# Recognition of a GNAT family acetyltransferase by an antibody Fv

The target was a GNAT family acetyltransferase from Lachnobacterium bovis: MLSYDDALNLNYYKKTTFTGWMQNMRFKIAKETNENDEDVFHAWIWQGPYIFALAPKDSFLEHFEPFNEDGRRATVDWINTEFEKNPLFYDKKICR

The starting Fv was: VH: QVQLQESGGGLVNLGGSMTLSCVASGFGTGYRSQSWVRQTPEKTLELVAAIDRDDGKTYYPDTLKGRVTISRDNAKKTLYLQMSSLNFEDTALYYCARTHLEYNGIQYWGQGTTVTVSS VL: DIELTQSPPSLPVSLGDQVSISCRSSQSLANIFGVNFLHWYLQKPGQSPKLVIYKASNRASGVPDRFSGSGSGTDFTLKISRVAAEDLGLYFCSQSFSDLPTFGSGTKLEIK

Predicted structure:
């Protein structure tokens, strides 16, 4: 499980992204600006073993939250929830 | 508010070329992609070209590859479509479009510009 | 290319009717997480198309709750529970599953 302390603080997202994994699940969290000039967290989940740049673009699950501390925590909660919900992410046979 | 305005349509000769422009006002950065979609006189909608916001990769239907180019000038907030070797099937209303980042569908459409190919 | 087959091509109605429009895809539009990349548009007479439903079942901003979408994989339905005058026009389904989006042939919703 990803903890709130494992994710980057808000200030880091101004210049960088956070990528990681839990078993066969991969994830990326970044700051974006939407069409209303509001900052948001944009999160992606995909099935390994691909890094973000090599993953098929139509194989993502995506999520958006406001760019604030509540949104940061909600993004982490979403990643953990999707991990627990989805058997595709539980790695019993993948040796890579 | 984002608004898209096409221009450059009109009457063109068979075998000719055209360049369409689309100016965005109220332009934000949080879209997924930009595209040109045309509507034939039979009201069929067809993708003509698309360009990804982030990596600039372009996409074209196989039937149009080689004679269609999408491009953009971010400083002018303008999207372009260049077509050559025009034929009668290219007669249509051409829309400039933006795919919504979250919805993944086209949220914003211009009013369209008409291209008519004649002999 | 992914083909989308709409039916019916024309749907005459009375105001207040409940109607359904079908869209069938030549291949599944669901990704490995079950997200269906099928969208519905309404084009009112003299206007540009307008997004009504995205990802099979989600209403776009400002769309009344009398519109609902359902279906998954290859079979999708748009339902309007109480047709109003502002709902008349040409409906299209569209897919964004592939890099090359395609559109259905359209369904004209018009007064009997």
């Amino acid at each position: 499980m990803l903890s709130y302390d494992d994710a980057l603080n808000l200030n880091y997202y101004k210049k960088t992204t956070f990528t990681g994994w839990m078993q066969n699940m991969r994830f990326k969290i970044a700051k974006e600006t939407n069409e209303n000039d509001e900052d948001v967290f944009h999160a992606w989940i995909w099935q390994g073993p691909y890094i973000f740049a090599l993953a098929p673009k139509d194989s993502f699950l995506e999520h958006f939250e406001p760019f604030n501390e509540d949104g940061r925590r909600a993004t982490v909660d979403w990643i953990n929830t999707e991990f627990e919900k989805n058997p595709l992410f539980y790695d019993k046979k993948i040796c890579r | 508010q984002v608004q898209l305005q096409e221009s450059g349509g009109g009457l063109v000769n068979l075998g000719g070329s055209m360049t369409l422009s689309c100016v965005a006002s109220g332009f934000g950065t949080g879209y997924r992609s930009q595209s040109w979609v045309r509507q034939t006189p039979e009201k069929t909608l067809e993708l003509v070209a698309a360009i990804d916001r982030d990596d600039g990769k372009t996409y074209y239907p196989d039937t149009l590859k080689g004679r269609v180019t999408i491009s953009r000038d971010n400083a002018k907030k303008t999207l372009y479509l260049q077509m050559s070797s025009l034929n009668f099937e290219d007669t249509a209303l051409y829309y400039c479009a933006r795919t919504h980042l979250e919805y993944n569908g086209i949220q914003y459409w211009g009013q369209g510009t008409t291209v008519t190919v004649s002999s | 290319d992914i083909e989308l087959t709409q039916s019916p091509p024309s749907l005459p109605v009375s105001l207040g009717d409940q109607v359904s429009i079908s869209c069938r895809s030549s291949q599944s539009l669901a990704n490995i997480f079950g997200v269906n990349f099928l969208h519905w548009y309404l084009q009112k007479p003299g206007q540009s198309p307008k997004l009504v439903i995205y990802k099979a079942s989600n209403r776009a901003s400002g769309v009344p709750d009398r519109f609902s979408g359902s279906g998954s994989g290859t079979d999708f339905t748009l339902k309007i529970s109480r047709v109003a005058a502002e709902d008349l026009g040409l409906y299209f389904c569209s897919q964004s599953f592939s890099d090359l989006p395609t559109f259905g042939s359209g369904t004209k919703l018009e007064i009997k």

The site consisted mainly of target strands bearing Glu32 to Asn34, His42 and Leu61 to Phe64, with loops contributing Glu35 and Lys57 to Phe60, and a helix Leu88 and Phe89. Target residues carry no prefix; H: and L: mark the antibody's heavy and light chains, each numbered sequentially.

All structures and binding effects were computed by a predictive model, not measured. Each variant was made from, and compared with, the best design so far, called the incumbent.

## 1. H:Thr29Asn + H:Gly30Asp + L:Ile32Leu

Predicted affinity decreased sharply with these edits. Originally, H:Gly30 in CDR-H1 formed a backbone-to-backbone hydrogen bond with Thr33, while H:Thr29 and L:Ile32 only grazed the target. The variant could not be placed reliably, so repulsion between the new aspartate and Glu32 or Glu35 remained conjecture.

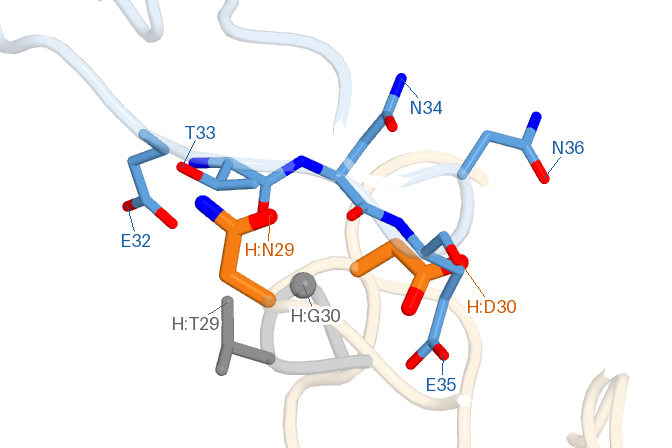
H:Thr29Asn + H:Gly30Asp are overlaid on the incumbent's pose, with old side chains gray, new ones orange and target residues Glu32 to Asn36 blue. The close-ups each come from a single predicted structure, whose polar contacts are dashed; the text follows the consensus of the predictions, so the two can differ.

## 2. L:Phe97Leu

This CDR-L3 edit was predicted to boost binding, and the variant became the incumbent. Both the aromatic ring and the smaller leucine made only glancing contact with Asp58, so the contacts did not explain the gain.

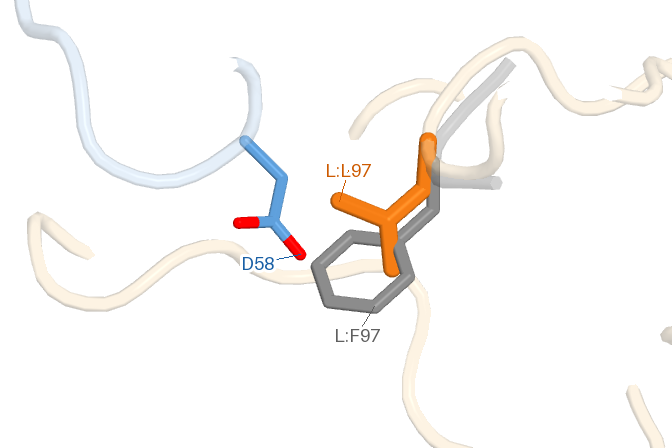
L:Phe97Leu is shown beside Asp58.

## 3. L:Phe33Val

The predicted effect was strongly negative. In CDR-L1, L:Phe33 had nestled against Ile45, Ser59, Phe60, Leu61, Leu88 and Phe89, whereas valine reached only Leu61. The short, branched side chain was probably too small to cover this largely hydrophobic patch.

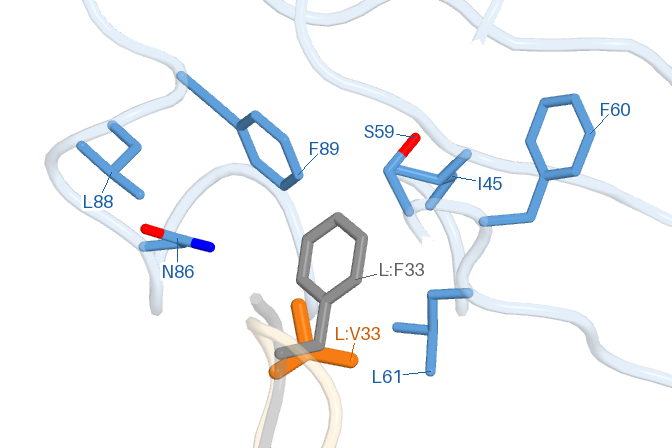
L:Phe33Val is shown with Ile45, Ser59 to Leu61, Leu88 and Phe89.

## 4. H:Gly30Phe

Predicted affinity increased, and the edit was carried forward. Where glycine had skimmed Thr33 to Glu35, phenylalanine lay against Glu32, Thr33, Asn34, Val40 and Phe64, plausibly burying surface that glycine left open. Elsewhere, H:His100 gained a hydrogen bond to Glu35 and H:Leu101 met Glu32, while H:Tyr108 stopped packing against Glu35.

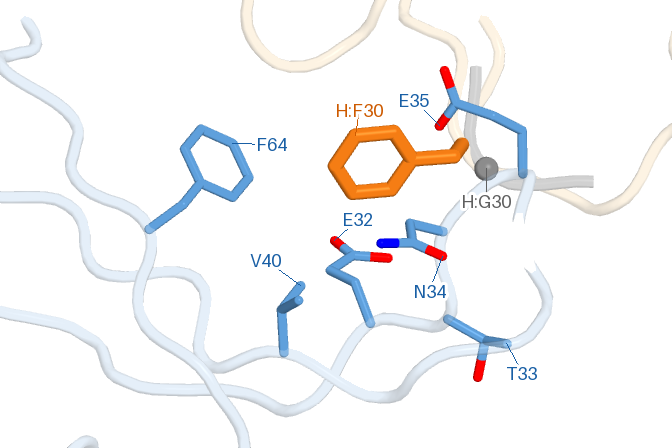
H:Gly30Phe is shown with Glu32 to Glu35, Val40 and Phe64.

## 5. H:Phe30Asn

Asparagine was predicted to diminish binding greatly. It contacted Asn34 and Glu35 but gave up Glu32, Thr33, Val40 and Phe64. New packing by H:His100 and H:Tyr108 against Glu35 did not compensate, suggesting that the ring's reach to the nonpolar residues mattered.

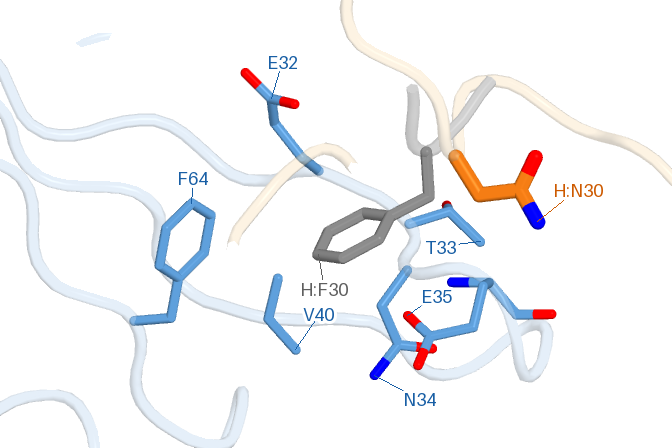
H:Phe30Asn appears with Glu32 to Glu35, Val40 and Phe64.

## 6. L:Ile32Met

The predicted effect was essentially neutral, and the incumbent stayed. Methionine preserved this CDR-L1 position's contact with Ser59 and extended to Gln47. Resting a flexible, nonpolar chain against a polar residue apparently added little.

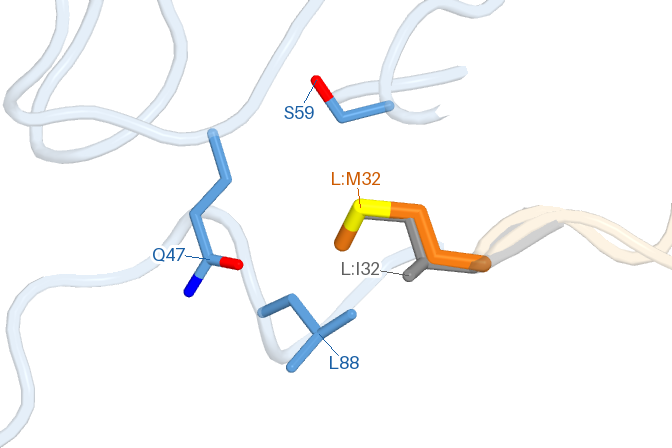
L:Ile32Met is shown with Gln47, Ser59 and Leu88.

## 7. H:Thr29Ser + H:Leu101Met + L:Asn31Asp

Together these edits decreased predicted affinity. In CDR-H3, H:Met101 retained His42 and Phe64 but lost Glu32. L:Asp31 lacked asparagine's hydrogen bond to the Phe60 backbone, perhaps because a carboxylate cannot donate one as an amide can. H:Ser29 lost a marginal contact with Thr33, and L:Ile32 no longer packed against Ser59. No single edit could be blamed.

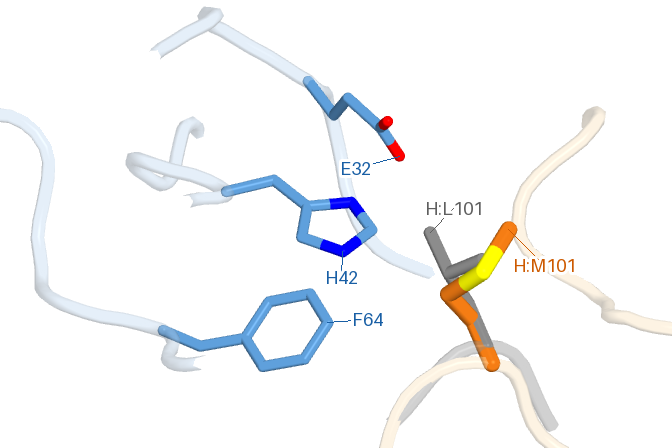
H:Leu101Met is shown with Glu32, His42 and Phe64.

## 8. H:Glu102Tyr + L:Val35Tyr + L:Leu97Gly

This combination had a negative predicted effect. H:Tyr102 leaned on Phe64 as glutamate had, L:Tyr35 met Leu61 more fully than valine, and L:Gly97 still brushed Asp58. These contacts left the decline unexplained, although glycine may have loosened CDR-L3.

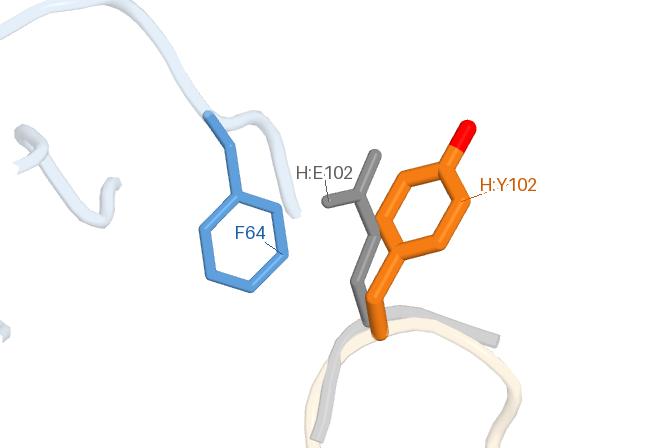
H:Glu102Tyr appears beside Phe64.

## 9. H:Gln34Met + H:Glu102Arg + H:Tyr108Trp

The variant was predicted to boost binding, and all three edits entered the incumbent. H:Arg102 maintained contact with Phe64, H:Trp108 packed against Glu35 where tyrosine had formed a hydrogen bond, and neither H:Gln34 nor H:Met34 engaged the target consistently. Exchanging a negative charge for a positive one may have suited this glutamate-rich site, but that edit was never tested alone.

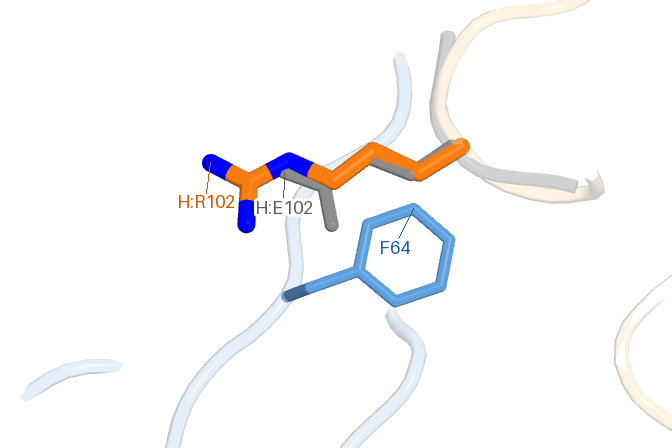
H:Glu102Arg is shown beside Phe64.

## 10. H:Asp55Glu

Predicted affinity decreased steeply. In CDR-H2, H:Asp55 had formed a salt bridge with Lys57; glutamate found no lasting partner. The Fv shifted, H:Phe30 came away from Glu32, Thr33 and Asn34, and H:Arg32 gained a hydrogen bond to the Thr33 backbone. Since the edit kept the charge and added just one methylene, the bridge seemed to depend on precise geometry.

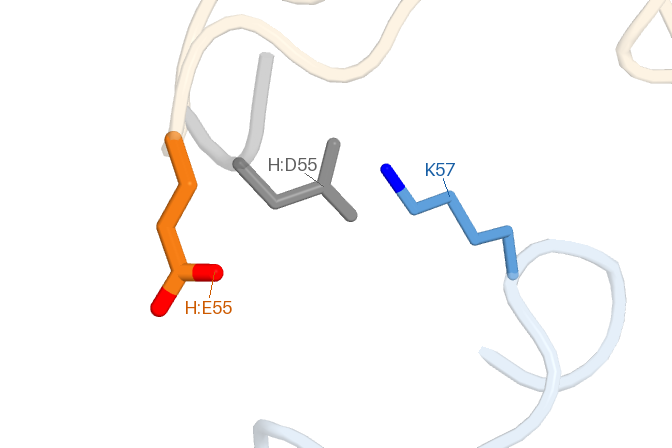
H:Asp55Glu is shown with Lys57.

## 11. H:Phe30Tyr + H:Arg102Glu + L:Val35Gln

These edits were predicted to diminish binding. H:Tyr30 kept phenylalanine's partners, H:Glu102 still met Phe64, and L:Gln35 pressed more closely on Leu61, while L:Phe33 lost Ser59. The restored negative charge or the cost of burying new polar groups could have contributed, but their effects were not separable.

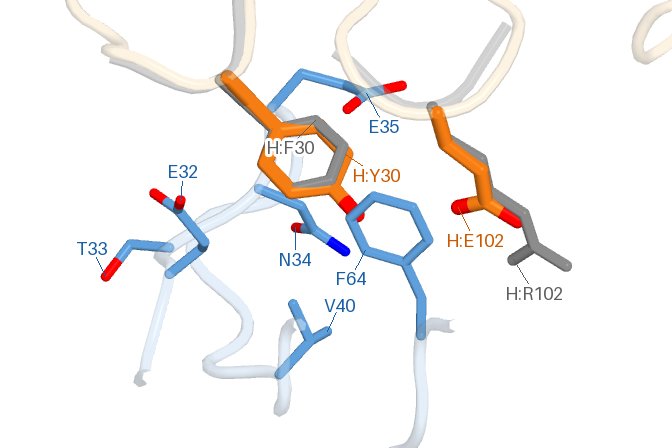
H:Phe30Tyr + H:Arg102Glu are shown with Glu32 to Glu35, Val40 and Phe64.

## 12. H:Phe27Ile + H:Phe30Leu + H:Asp55Gly

A large decrease in predicted affinity followed. All three positions disengaged, removing H:Phe27's packing against Thr33, the broad H:Phe30 contact and H:Asp55's bridge to Lys57. Other losses included the salt bridge from H:Arg32 to Glu62 and the hydrogen bond from H:His100 to Glu35. Fresh contacts by H:Leu101 and L:Leu97 were apparently poor substitutes.

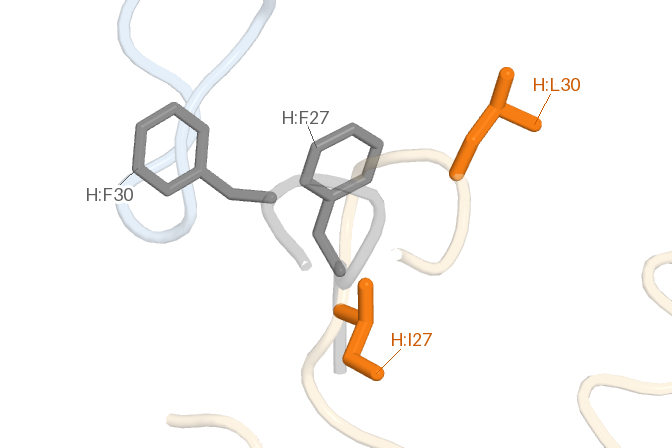
H:Phe27Ile + H:Phe30Leu are shown with the incumbent overlaid on the variant's pose, where no target residue is near enough to draw.

## 13. L:Asn31Arg

The predicted effect of arginine was negative. It lay against Asp58 but forfeited the hydrogen bond to the Phe60 backbone, and L:Phe33 lost Ser59. As with aspartate in variant 7, the result was consistent with a preference for a short, neutral amide here.

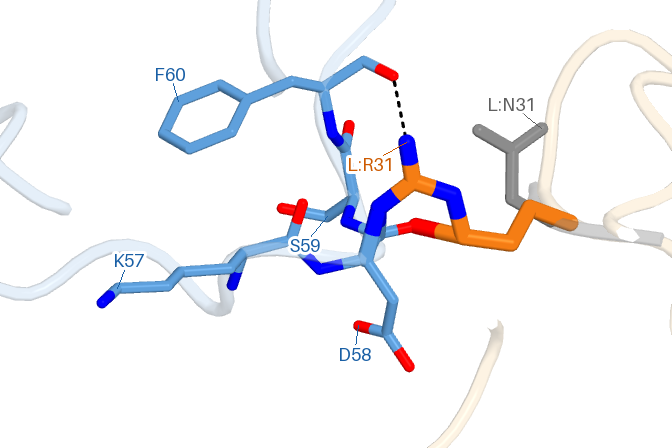
L:Asn31Arg is shown with Lys57 to Phe60.

## 14. H:Asp52Met + H:Asp55Tyr + H:His100Arg

This set was predicted to diminish binding severely. In the incumbent, both aspartates had paired with Lys57, and H:His100 had hydrogen-bonded to Glu35. No dependable arrangement emerged for the variant. Removing both acidic partners of the lysine was a plausible cause, though H:His100Arg may also have contributed.

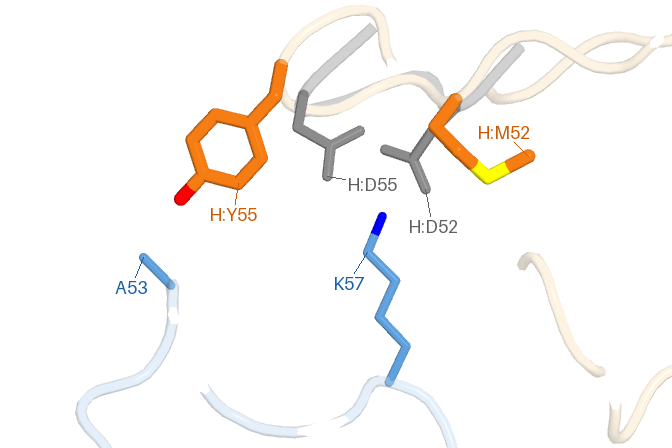
H:Asp52Met + H:Asp55Tyr are overlaid on the incumbent's pose beside Ala53 and Lys57.

## 15. H:Arg53Thr

With this CDR-H2 edit, predicted affinity decreased. Arginine had formed a salt bridge with Glu32, whereas threonine made no persistent contact, presumably lacking both the reach and the charge. H:Leu101 also lost its packing against Phe64.

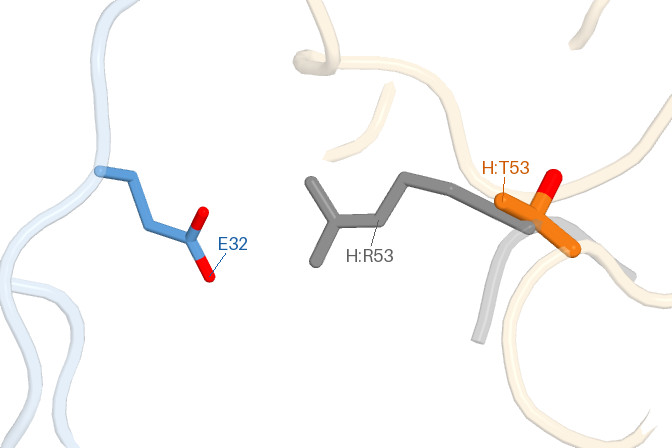
H:Arg53Thr is shown with Glu32.

## The final design and what the predictions favored

Variant 9 was the best overall, with far higher predicted affinity than the starting Fv and a confidently modelled interface. It carried H:Gly30Phe + H:Gln34Met + H:Glu102Arg + H:Tyr108Trp + L:Phe97Leu.

Its sequence was: VH: QVQLQESGGGLVNLGGSMTLSCVASGFGTFYRSMSWVRQTPEKTLELVAAIDRDDGKTYYPDTLKGRVTISRDNAKKTLYLQMSSLNFEDTALYYCARTHLRYNGIQWWGQGTTVTVSS VL: DIELTQSPPSLPVSLGDQVSISCRSSQSLANIFGVNFLHWYLQKPGQSPKLVIYKASNRASGVPDRFSGSGSGTDFTLKISRVAAEDLGLYFCSQSLSDLPTFGSGTKLEIK

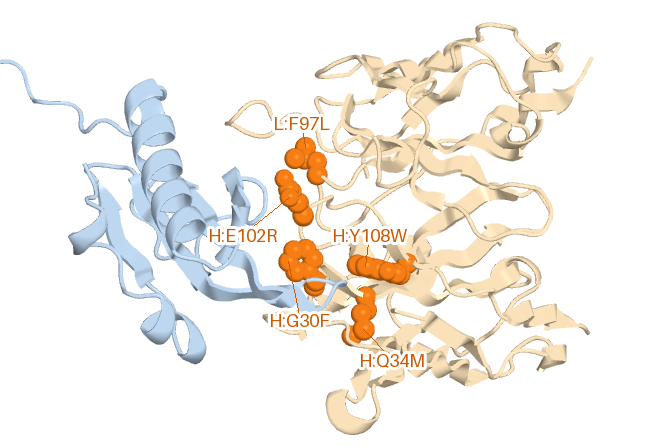
The final complex is shown with the target pale blue, the Fv pale orange and side chains that differ from the start as orange spheres.

The predictions favored two aromatic anchors: H:Phe30 across Glu32 to Asn34, Val40 and Phe64, and L:Phe33 against Ser59 to Leu61 and Phe89. Around them, they favored closely matched polar groups: the short acid H:Asp55 at Lys57, the long cation H:Arg53 at Glu32, and the amide L:Asn31 at the Phe60 backbone.

Other interactions were present but not tested singly: H:Asp52 with Lys57, H:Arg32 with Glu62, H:His100 with Glu35, H:Phe27 with Thr33, and H:Leu101 with Glu32, His42 and Phe64. H:Met34, H:Arg102 and H:Trp108 were supported only as a group, and L:Leu97 helped for no evident reason.

Although methionine was tolerated in place of L:Ile32, the predictions argued against shrinking either aromatic anchor, lengthening or removing H:Asp55, trading H:Arg53 for a short neutral residue, or replacing L:Asn31 with a charged one.